Target: nuclear transport factor 2 family protein from Pseudomonadaceae, MDKQLPPPIAAFYSLSNGQEGLLLGQCFSADAVVVDERRSHVGLDEISAWLSEAQRLYRFRAEPLEFLDQGAQAIIPTKVTGTFPGSPIELRYVFHINGERIERLEIR
Starting antibody Fv, with H: for the heavy chain, L: for the light chain, and residues numbered sequentially along each chain: VH: EVQLVESGGGLVQPKGSLKLSCAASGFTFSIYGMNWVRQAPGKGLEWVARISNKMLNYVTYYADSVKDRFTISRDDSQSMLYLQMNNLKTEDTAMYYCVRFRYDYWGQGTSVTVSS VL: DIQMTQSPASLSASVGETVTITCRASGNVKNFLAWFQQKQGKSPQLLVYNANSLEDGVPSRFSGSGSGTQYSLKINSLQPEDFGSYYCQHSKGEPRTFGGGTKLEIK

Backbone model:
Amino acid sequence: MDKQLPPPIAAFYSLSNGQEGLLLGQCFSADAVVVDERRSHVGLDEISAWLSEAQRLYRFRAEPLEFLDQGAQAIIPTKVTGTFPGSPIELRYVFHINGERIERLEIR
Amino acid sequence: EVQLVESGGGLVQPKGSLKLSCAASGFTFSIYGMNWVRQAPGKGLEWVARISNKMLNYVTYYADSVKDRFTISRDDSQSMLYLQMNNLKTEDTAMYYCVRFRYDYWGQGTSVTVSS
Amino acid sequence: DIQMTQSPASLSASVGETVTITCRASGNVKNFLAWFQQKQGKSPQLLVYNANSLEDGVPSRFSGSGSGTQYSLKINSLQPEDFGSYYCQHSKGEPRTFGGGTKLEIK
């Protein structure tokens, strides 16, 4: 990775990979939305349950590969390795940031 | 199947104390925030307190009517939610419900009566 | 603190009718709004979350709508099992306040 990720996105990857000392509210805005597997998770309570369950089920690691867009969106191809069938897989993480927090994350 | 079973209710005098418990089963308790909601006889629902999950740092929140008298806590290893109630008042008389994070599952409640 | 004003407080209707219950918040709750049904002697049950998302297993005759400070629960073609009390609740911050309730009675 030749470019530094925006701080809330870097924190999200670290939190996703189990790094201690990070809080979800440091990554996402209070009204943020995550769309994963065509399901929406709205607000910090739902996002925290979604992320915690995914970590528990799949013990995944998420490795950002590139930072392709710096406009209104940050598009980050991500290598995801875990206990799910078809691991490892490359997924497309699309972030929208408002200020210093993630407002929306879509995982494609 | 998700189950929430409250216990520890009863009759108590004003200024007394009581500790409610809620045993959770059928889901991974540690990933969900939890709530206490109460309902006085013949009245509507009143939110009492909530405690977040580990990822949100176990932050607690209380209704003004119970702040500094009630303490919500949880034990993720035993899948237990607690409500310590101190300095009880007659207006705390209610059915107390254990409720999962976005209020999707409710226990059957435990009854608390505060009376002389 | 955001207060929830629910109306009407009581409502009489016949089976087959369509009814609407409203909830007004004293501040913008940004669709962090839920609706519950409580039958006499039972625990409340979630019907609608996030203003317009129907909880699994809830009949499609129930629907939620609204935004900002004004929200509604609509029940199409009332069935005998729909009579009981209904509550709205916001979860935009704390306290997570309930509306005063609406008692829906058979006419």

Every structure and every binding effect described here is a computed prediction; none has been measured in a laboratory.

Flag on H:I31Y, H:M55Y and L:K30Y, made together in step 1: large predicted affinity loss. In the baseline, H:Ile31 (CDR-H1) packs against the target's Ser52 and Glu53, H:Met55 (CDR-H2) covers its Leu24, Ser48 and Leu51, and L:Lys30 (CDR-L1) forms a salt bridge with its Asp31. With three tyrosines the model no longer places these residues reliably. Tyrosine cannot replace lysine's positive charge opposite Asp31, which may be part of the problem, but the step doesn't separate the three. The baseline stays as it is.

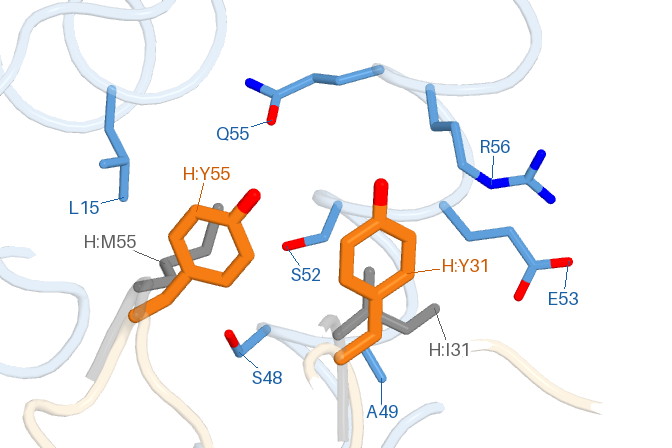
Close-up of H:M55Y and H:I31Y near target residues Ser48, Ser52, Glu53 and Arg56, with the old side chains in gray, the new ones in orange and the target's residues in blue. The close-ups each come from a single predicted structure, whose polar contacts are dashed; the description keeps to bonds found in a majority of the models.

Step 2 combines H:N53D, H:M55N and L:Y49H, and leaves the antibody a weaker binder, by prediction. H:Asp53 (CDR-H2) keeps the hydrogen bond to the target's Ser48 that H:Asn53 makes. H:Asn55 gives up methionine's packing on Leu24, Ser48 and Leu51 for a hydrogen bond to Ser52. L:49, a framework position, has no steady target contact either way, while L:Phe32 loses its contact with Gly43. A likely reason is that small, polar asparagine covers the target's leucines poorly. None of the three is kept.

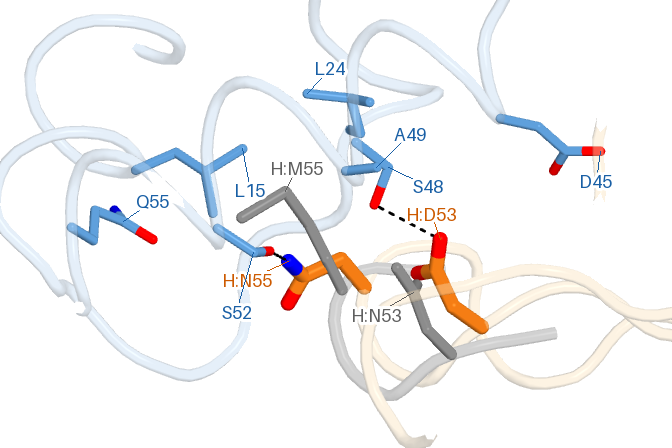
Close-up of H:M55N and H:N53D near target residues Leu24, Ser48 and Ser52.

In the H:N53L, H:F101H, L:N50K variant of step 3, the predicted hold on the target is far weaker. The baseline has H:Asn53 hydrogen-bonded to the target's Ser48, H:Phe101 (CDR-H3) packed on Asp45, Glu46 and Ala49, and L:Asn50 (CDR-L2) resting on Val42. None of the replacements gets a trustworthy position. Leucine cannot offer a side-chain hydrogen bond at H:53, which may contribute, though the loss belongs to the trio as a whole. The baseline is unchanged.

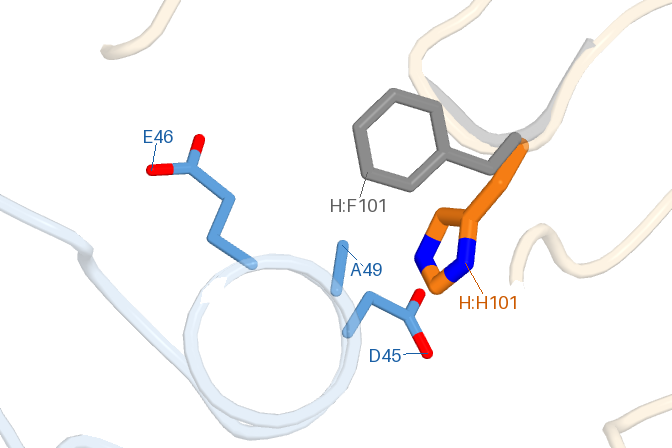
Close-up of H:F101H, with the variant laid onto the earlier design's pose, near target residues Asp45, Glu46 and Ala49.

Step 4 makes H:S52T, H:Y103F and L:K92R together, and the set appears to improve binding to the target, as modelled. The clearest change is in CDR-L3: L:Lys92 only grazes the target's Asp31, whereas L:Arg92 forms a salt bridge with it. H:Thr52 (CDR-H2) comes just within reach of Asp45, and H:103 (CDR-H3) has no steady contact before or after. The new ion pair with an acidic residue plausibly helps, but no variant isolates it. All three substitutions enter the baseline.

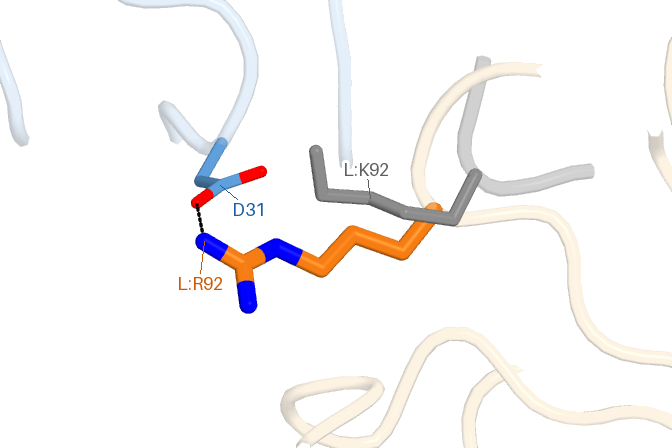
Close-up of L:K92R near target residue Asp31.

Flag on L:F32P, the only substitution in step 5: predicted affinity loss. L:Phe32 sits in CDR-L1 and packs on the target's Asp31, Val42 and Gly43. L:Pro32 touches only Val42, and the neighboring salt bridge from L:Lys30 to Asp31 disappears as well. Proline is smaller and has no aromatic ring, so it probably covers this patch less well. Phenylalanine stays.

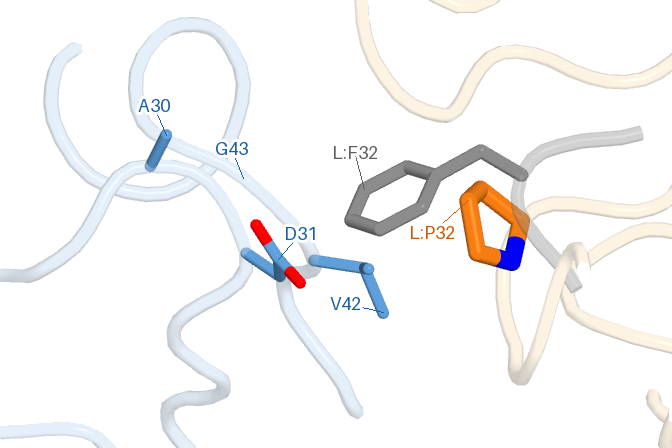
Close-up of L:F32P near target residues Asp31, Val42 and Gly43.

Step 6 joins H:T52Y, L:K30R and L:R92T, and leaves the antibody a much weaker binder, according to the model. In the baseline, L:Lys30 and L:Arg92 both form salt bridges with the target's Asp31, and H:Thr52 lies at the edge of Asp45. The variant's three new residues have no dependable placement. L:R92T removes a positive charge facing Asp31, a plausible source of trouble, whereas L:K30R preserves charge; their separate effects remain unknown. The baseline carries on without them.

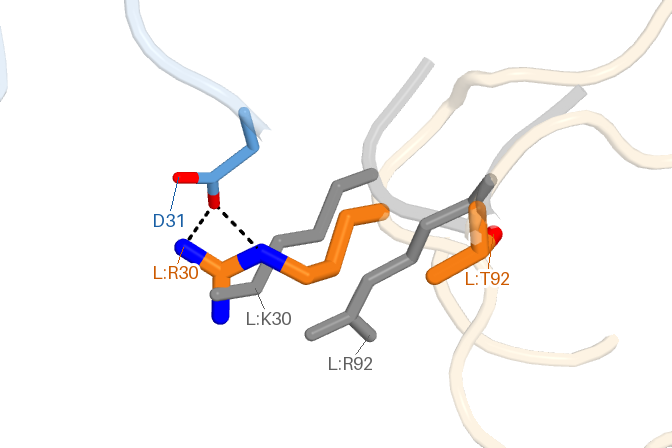
Close-up of L:K30R and L:R92T near target residue Asp31.

In the H:F101L variant of step 7, the hold on the target is predicted to be weaker. H:Leu101 still packs on the target's Asp45 and Glu46 but loses Ala49. H:Tyr32 also leaves Ala49, H:Asn57 leaves Leu23, and L:Phe32 leaves Gly43. H:Arg102 gains a salt bridge with Glu46, which evidently does not make up the difference in the prediction. Leucine lacks phenylalanine's broad ring, and that may be why contacts thin out. H:Phe101 is retained.

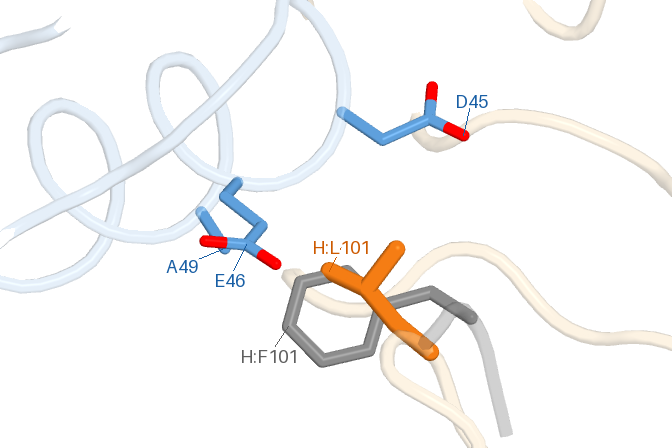
Close-up of H:F101L near target residues Asp45, Glu46 and Ala49.

Step 8 tests H:M55F alone, and it appears to impair binding to the target severely, in the model's estimate. H:Met55 packs here on the target's Leu15, Leu24, Ser48 and Leu51. The phenylalanine has no confidently modelled position, so its contacts cannot be compared. Both side chains are hydrophobic, which suggests that shape matters too: a rigid ring may suit this site less than methionine's flexible chain. Methionine remains in the baseline.

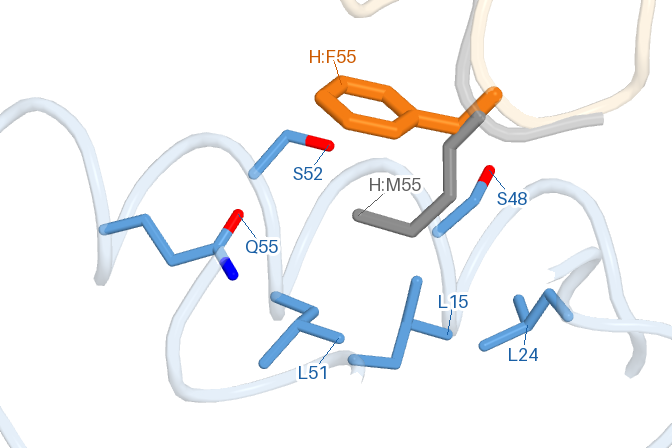
Close-up of H:M55F near target residues Leu15, Leu24, Ser48 and Leu51.

Flag on H:F101P, tried singly in step 9: expected affinity loss. H:Pro101 makes no lasting contact with the target, where H:Phe101 packs on Asp45, Glu46 and Ala49. H:Thr28 (CDR-H1) also loses its hydrogen bond to Arg56. Two contacts appear, H:Ile31 on Ala49 and an H:Arg102 salt bridge with Glu46, but the prediction still falls. Losing the large aromatic surface is the likeliest explanation. The baseline keeps phenylalanine.

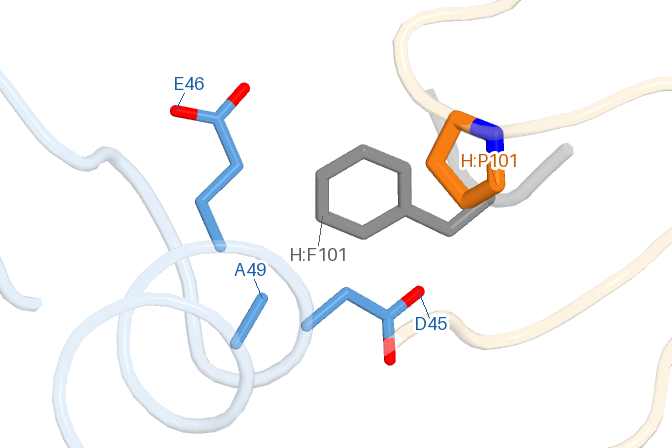
Close-up of H:F101P near target residues Asp45, Glu46 and Ala49.

Step 10 brings together H:F101L, H:R102F and L:N50G, and leaves the antibody a far weaker binder, as predicted. Before the change, H:Phe101 covers the target's Asp45, Glu46 and Ala49, H:Arg102 lies against Glu46, and L:Asn50 against Val42. Afterwards the model is unsure where any of the three replacements goes. H:R102F takes a positive charge away from acidic Glu46, which could add to the loss, but the contributions can't be separated. Nothing is carried forward.

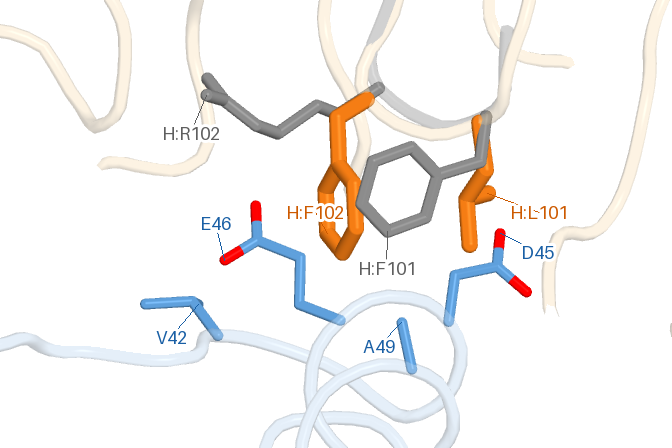
Close-up of H:F101L and H:R102F, with the variant laid onto the earlier design's pose, near target residues Asp45, Glu46 and Ala49.

In the L:F32D variant of step 11, the computed hold on the target is weaker. L:Asp32 loses all of phenylalanine's steady contacts with the target's Asp31, Val42 and Gly43. Around it, the L:Lys30 salt bridge with Asp31, L:Asn50's packing on Val42 and H:Tyr32's packing on Ala49 go too. An acidic side chain near Asp31 probably meets charge repulsion, and it cannot supply phenylalanine's hydrophobic surface. The baseline stands.

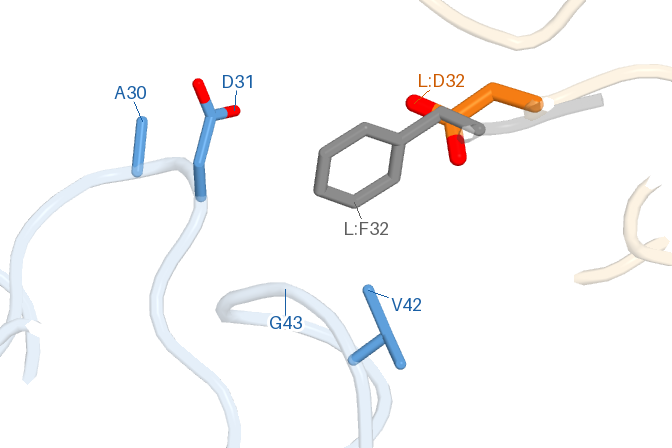
Close-up of L:F32D near target residues Asp31, Val42 and Gly43.

Step 12 is the single substitution L:R96S, which appears to impair binding to the target by a wide margin, in prediction only. L:Arg96, in CDR-L3, forms a salt bridge with the target's Asp45. Serine is short and uncharged, so it cannot form that ion pair, and the model doesn't settle on a position for it. The missing charge is a reasonable explanation for the drop. Arginine stays at L:96.

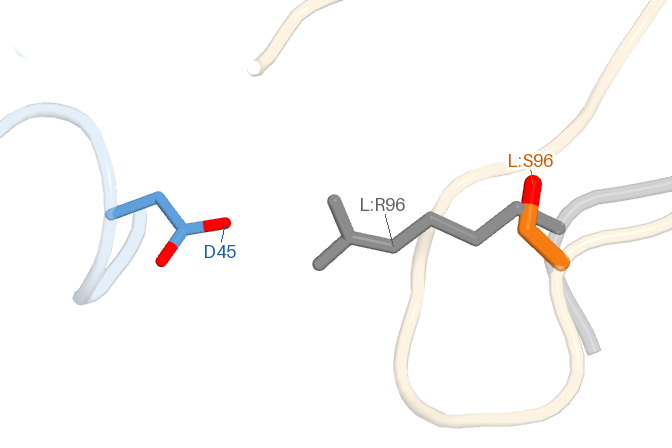
Close-up of L:R96S near target residue Asp45.

Flag on H:Y32I, H:L56E and L:F32W, combined in step 13: large affinity loss expected. H:Tyr32 (CDR-H1) packs on the target's Ala49, H:Leu56 (CDR-H2) on Leu24, Leu44, Asp45 and Ser48, and L:Phe32 on Asp31, Val42 and Gly43. Their replacements all lack a reliable pose. H:L56E puts a negative charge among leucines and beside Asp45, an unfavorable setting, though the blame can't be assigned to it alone. All three are dropped.

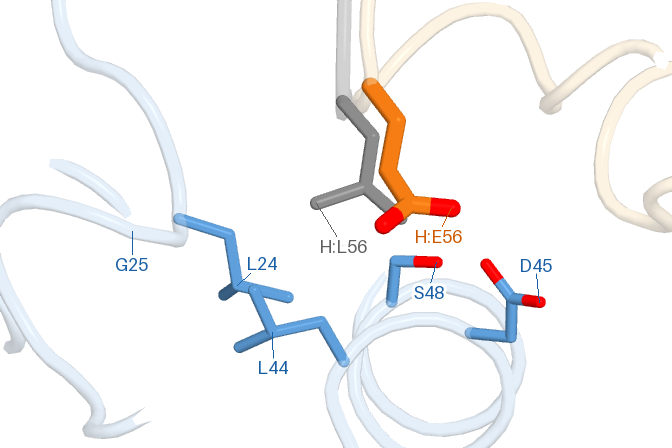
Close-up of H:L56E near target residues Leu24, Leu44, Asp45 and Ser48.

Step 14 groups H:T28N, H:I31L and L:F32S, and leaves the antibody a much weaker binder in the model. The residues replaced are H:Thr28, which hydrogen-bonds to and packs on the target's Arg56; H:Ile31, which packs on Ser52 and Glu53; and L:Phe32, which packs on Asp31, Val42 and Gly43. The new side chains can't be placed with confidence. Small, polar serine probably makes a poor substitute for the L:32 ring, but the step tests only the combination. The baseline is untouched.

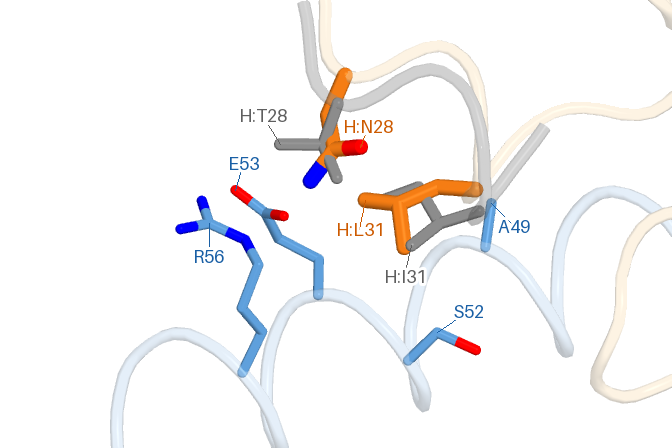
Close-up of H:I31L and H:T28N near target residues Ser52, Glu53 and Arg56.

In the L:P95T variant of step 15, the hold on the target is predicted to be stronger. L:95 is in CDR-L3, one residue before L:Arg96, yet neither proline nor threonine makes a steady contact with the target there. The contacts don't explain the gain. L:Thr95 joins the baseline.

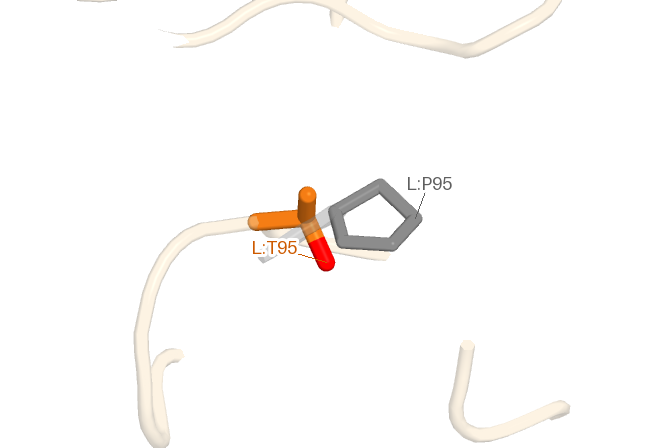
Close-up of L:P95T, where no target residue is close enough to be drawn.

Step 16 makes L:N31L, L:A51V and L:E55G together, and the trio appears to improve binding to the target, as computed. L:Asn31 (CDR-L1) has no steady contact, while L:Leu31 packs on the target's Val42. L:51 and L:55, both in CDR-L2, stay out of steady contact. Elsewhere, H:Arg102 gains a salt bridge and L:Asn50 a hydrogen bond, both with Glu46. Leucine against valine is a sensible hydrophobic match, but its share of the gain is untested. All three are carried forward.

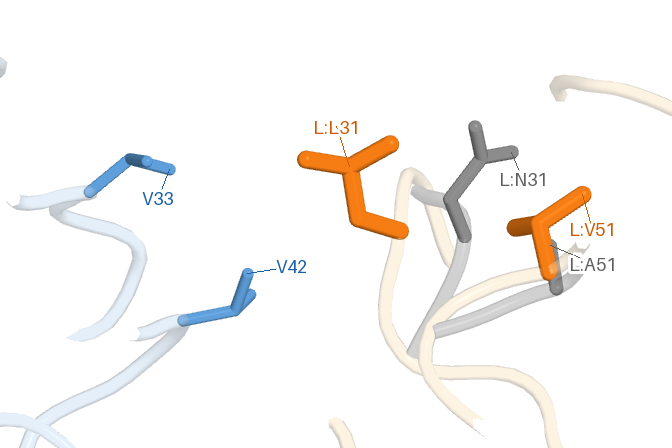
Close-up of L:N31L and L:A51V near target residues Val33 and Val42.

Flag on H:R102P, alone in step 17: probable affinity loss, per the model. H:Arg102 (CDR-H3) holds the target's Glu46 through a salt bridge; H:Pro102 has no steady contact. H:Tyr32 and H:Phe101 both lose their packing on Ala49. Proline has no charge to pair with Glu46, which likely accounts for part of the fall. Arginine is kept.

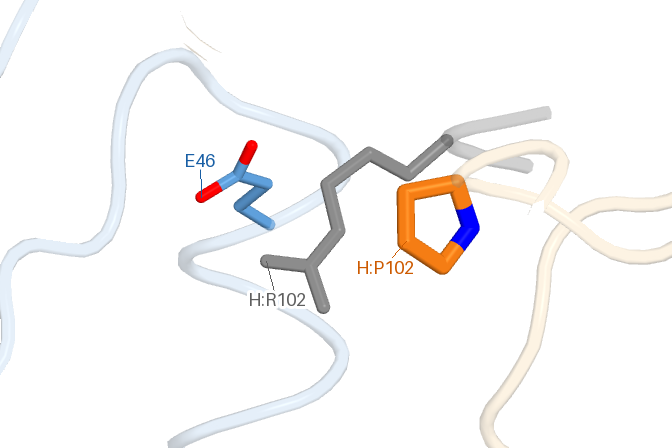
Close-up of H:R102P near target residue Glu46.

Step 18 combines H:I31Y, L:K30A and L:L31S, and leaves the antibody a far weaker binder, on prediction. H:Tyr31 keeps the target's Ser52 and Glu53 and adds Arg56, and H:Tyr32 gains packing and a hydrogen bond to Glu53. On the light chain, L:Ala30 loses the salt bridge with Asp31 and L:Ser31 the packing on Val42. H:Thr28, H:Met55 and H:Asn57 also lose contacts with Arg56, Ser52 and Leu23, respectively. The lost charge and hydrophobic surface may outweigh the gains, though the three effects are not separated. The baseline does not change.

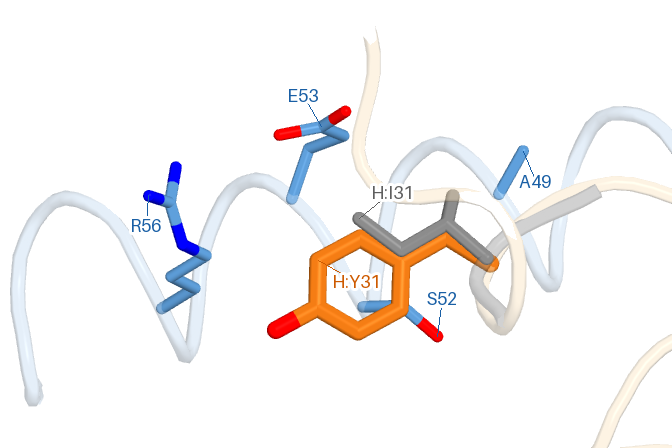
Close-up of H:I31Y near target residues Ser52, Glu53 and Arg56.

The best design is therefore the baseline from step 16, carrying H:S52T, H:Y103F, L:N31L, L:A51V, L:E55G, L:K92R and L:P95T. It is predicted to bind far more strongly than the starting antibody.

Final design: VH: EVQLVESGGGLVQPKGSLKLSCAASGFTFSIYGMNWVRQAPGKGLEWVARITNKMLNYVTYYADSVKDRFTISRDDSQSMLYLQMNNLKTEDTAMYYCVRFRFDYWGQGTSVTVSS VL: DIQMTQSPASLSASVGETVTITCRASGNVKLFLAWFQQKQGKSPQLLVYNVNSLGDGVPSRFSGSGSGTQYSLKINSLQPEDFGSYYCQHSRGETRTFGGGTKLEIK

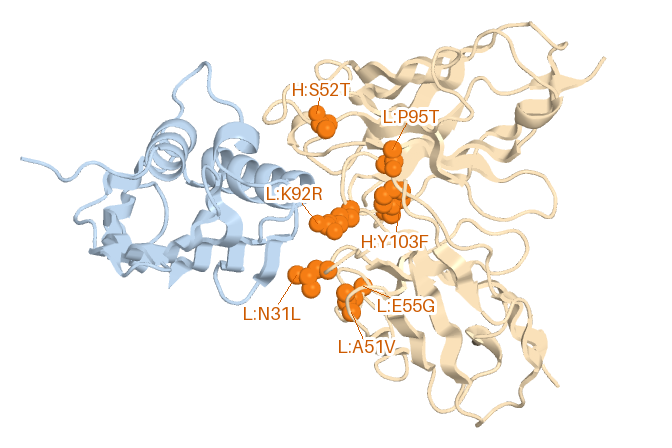
The whole final complex, with the target in pale blue, the antibody in pale orange and the side chains that differ from the start as orange spheres.

For this target, the predictions favor positive side chains facing its acidic residues and well-fitted hydrophobic ones between them. The firmest evidence comes from single substitutions. L:96 favors arginine, opposite Asp45, and H:102 favors arginine, opposite Glu46. H:101 and L:32 favor phenylalanine: leucine and proline both do worse at the first, proline and aspartate at the second. H:55 favors methionine over phenylalanine, so hydrophobicity alone is not enough there.

Other preferences are less certain because the evidence comes from combined substitutions. Lysine at L:30 and arginine at L:92 both pair with Asp31 in the best design, and leucine at L:31 covers Val42. H:Leu56 lies over Leu24 and Leu44, where an acidic replacement looks risky. H:Ile31, H:Tyr32 and H:Asn53 also hold contacts worth keeping, but their individual value is unproven. The gain from L:P95T shows that a position without direct contact can still matter in the prediction, for reasons the contacts do not reveal.

What the predictions advise against is removing positive charge near Asp31, Asp45 or Glu46, adding negative charge beside them, or trading the two key phenylalanines for smaller side chains.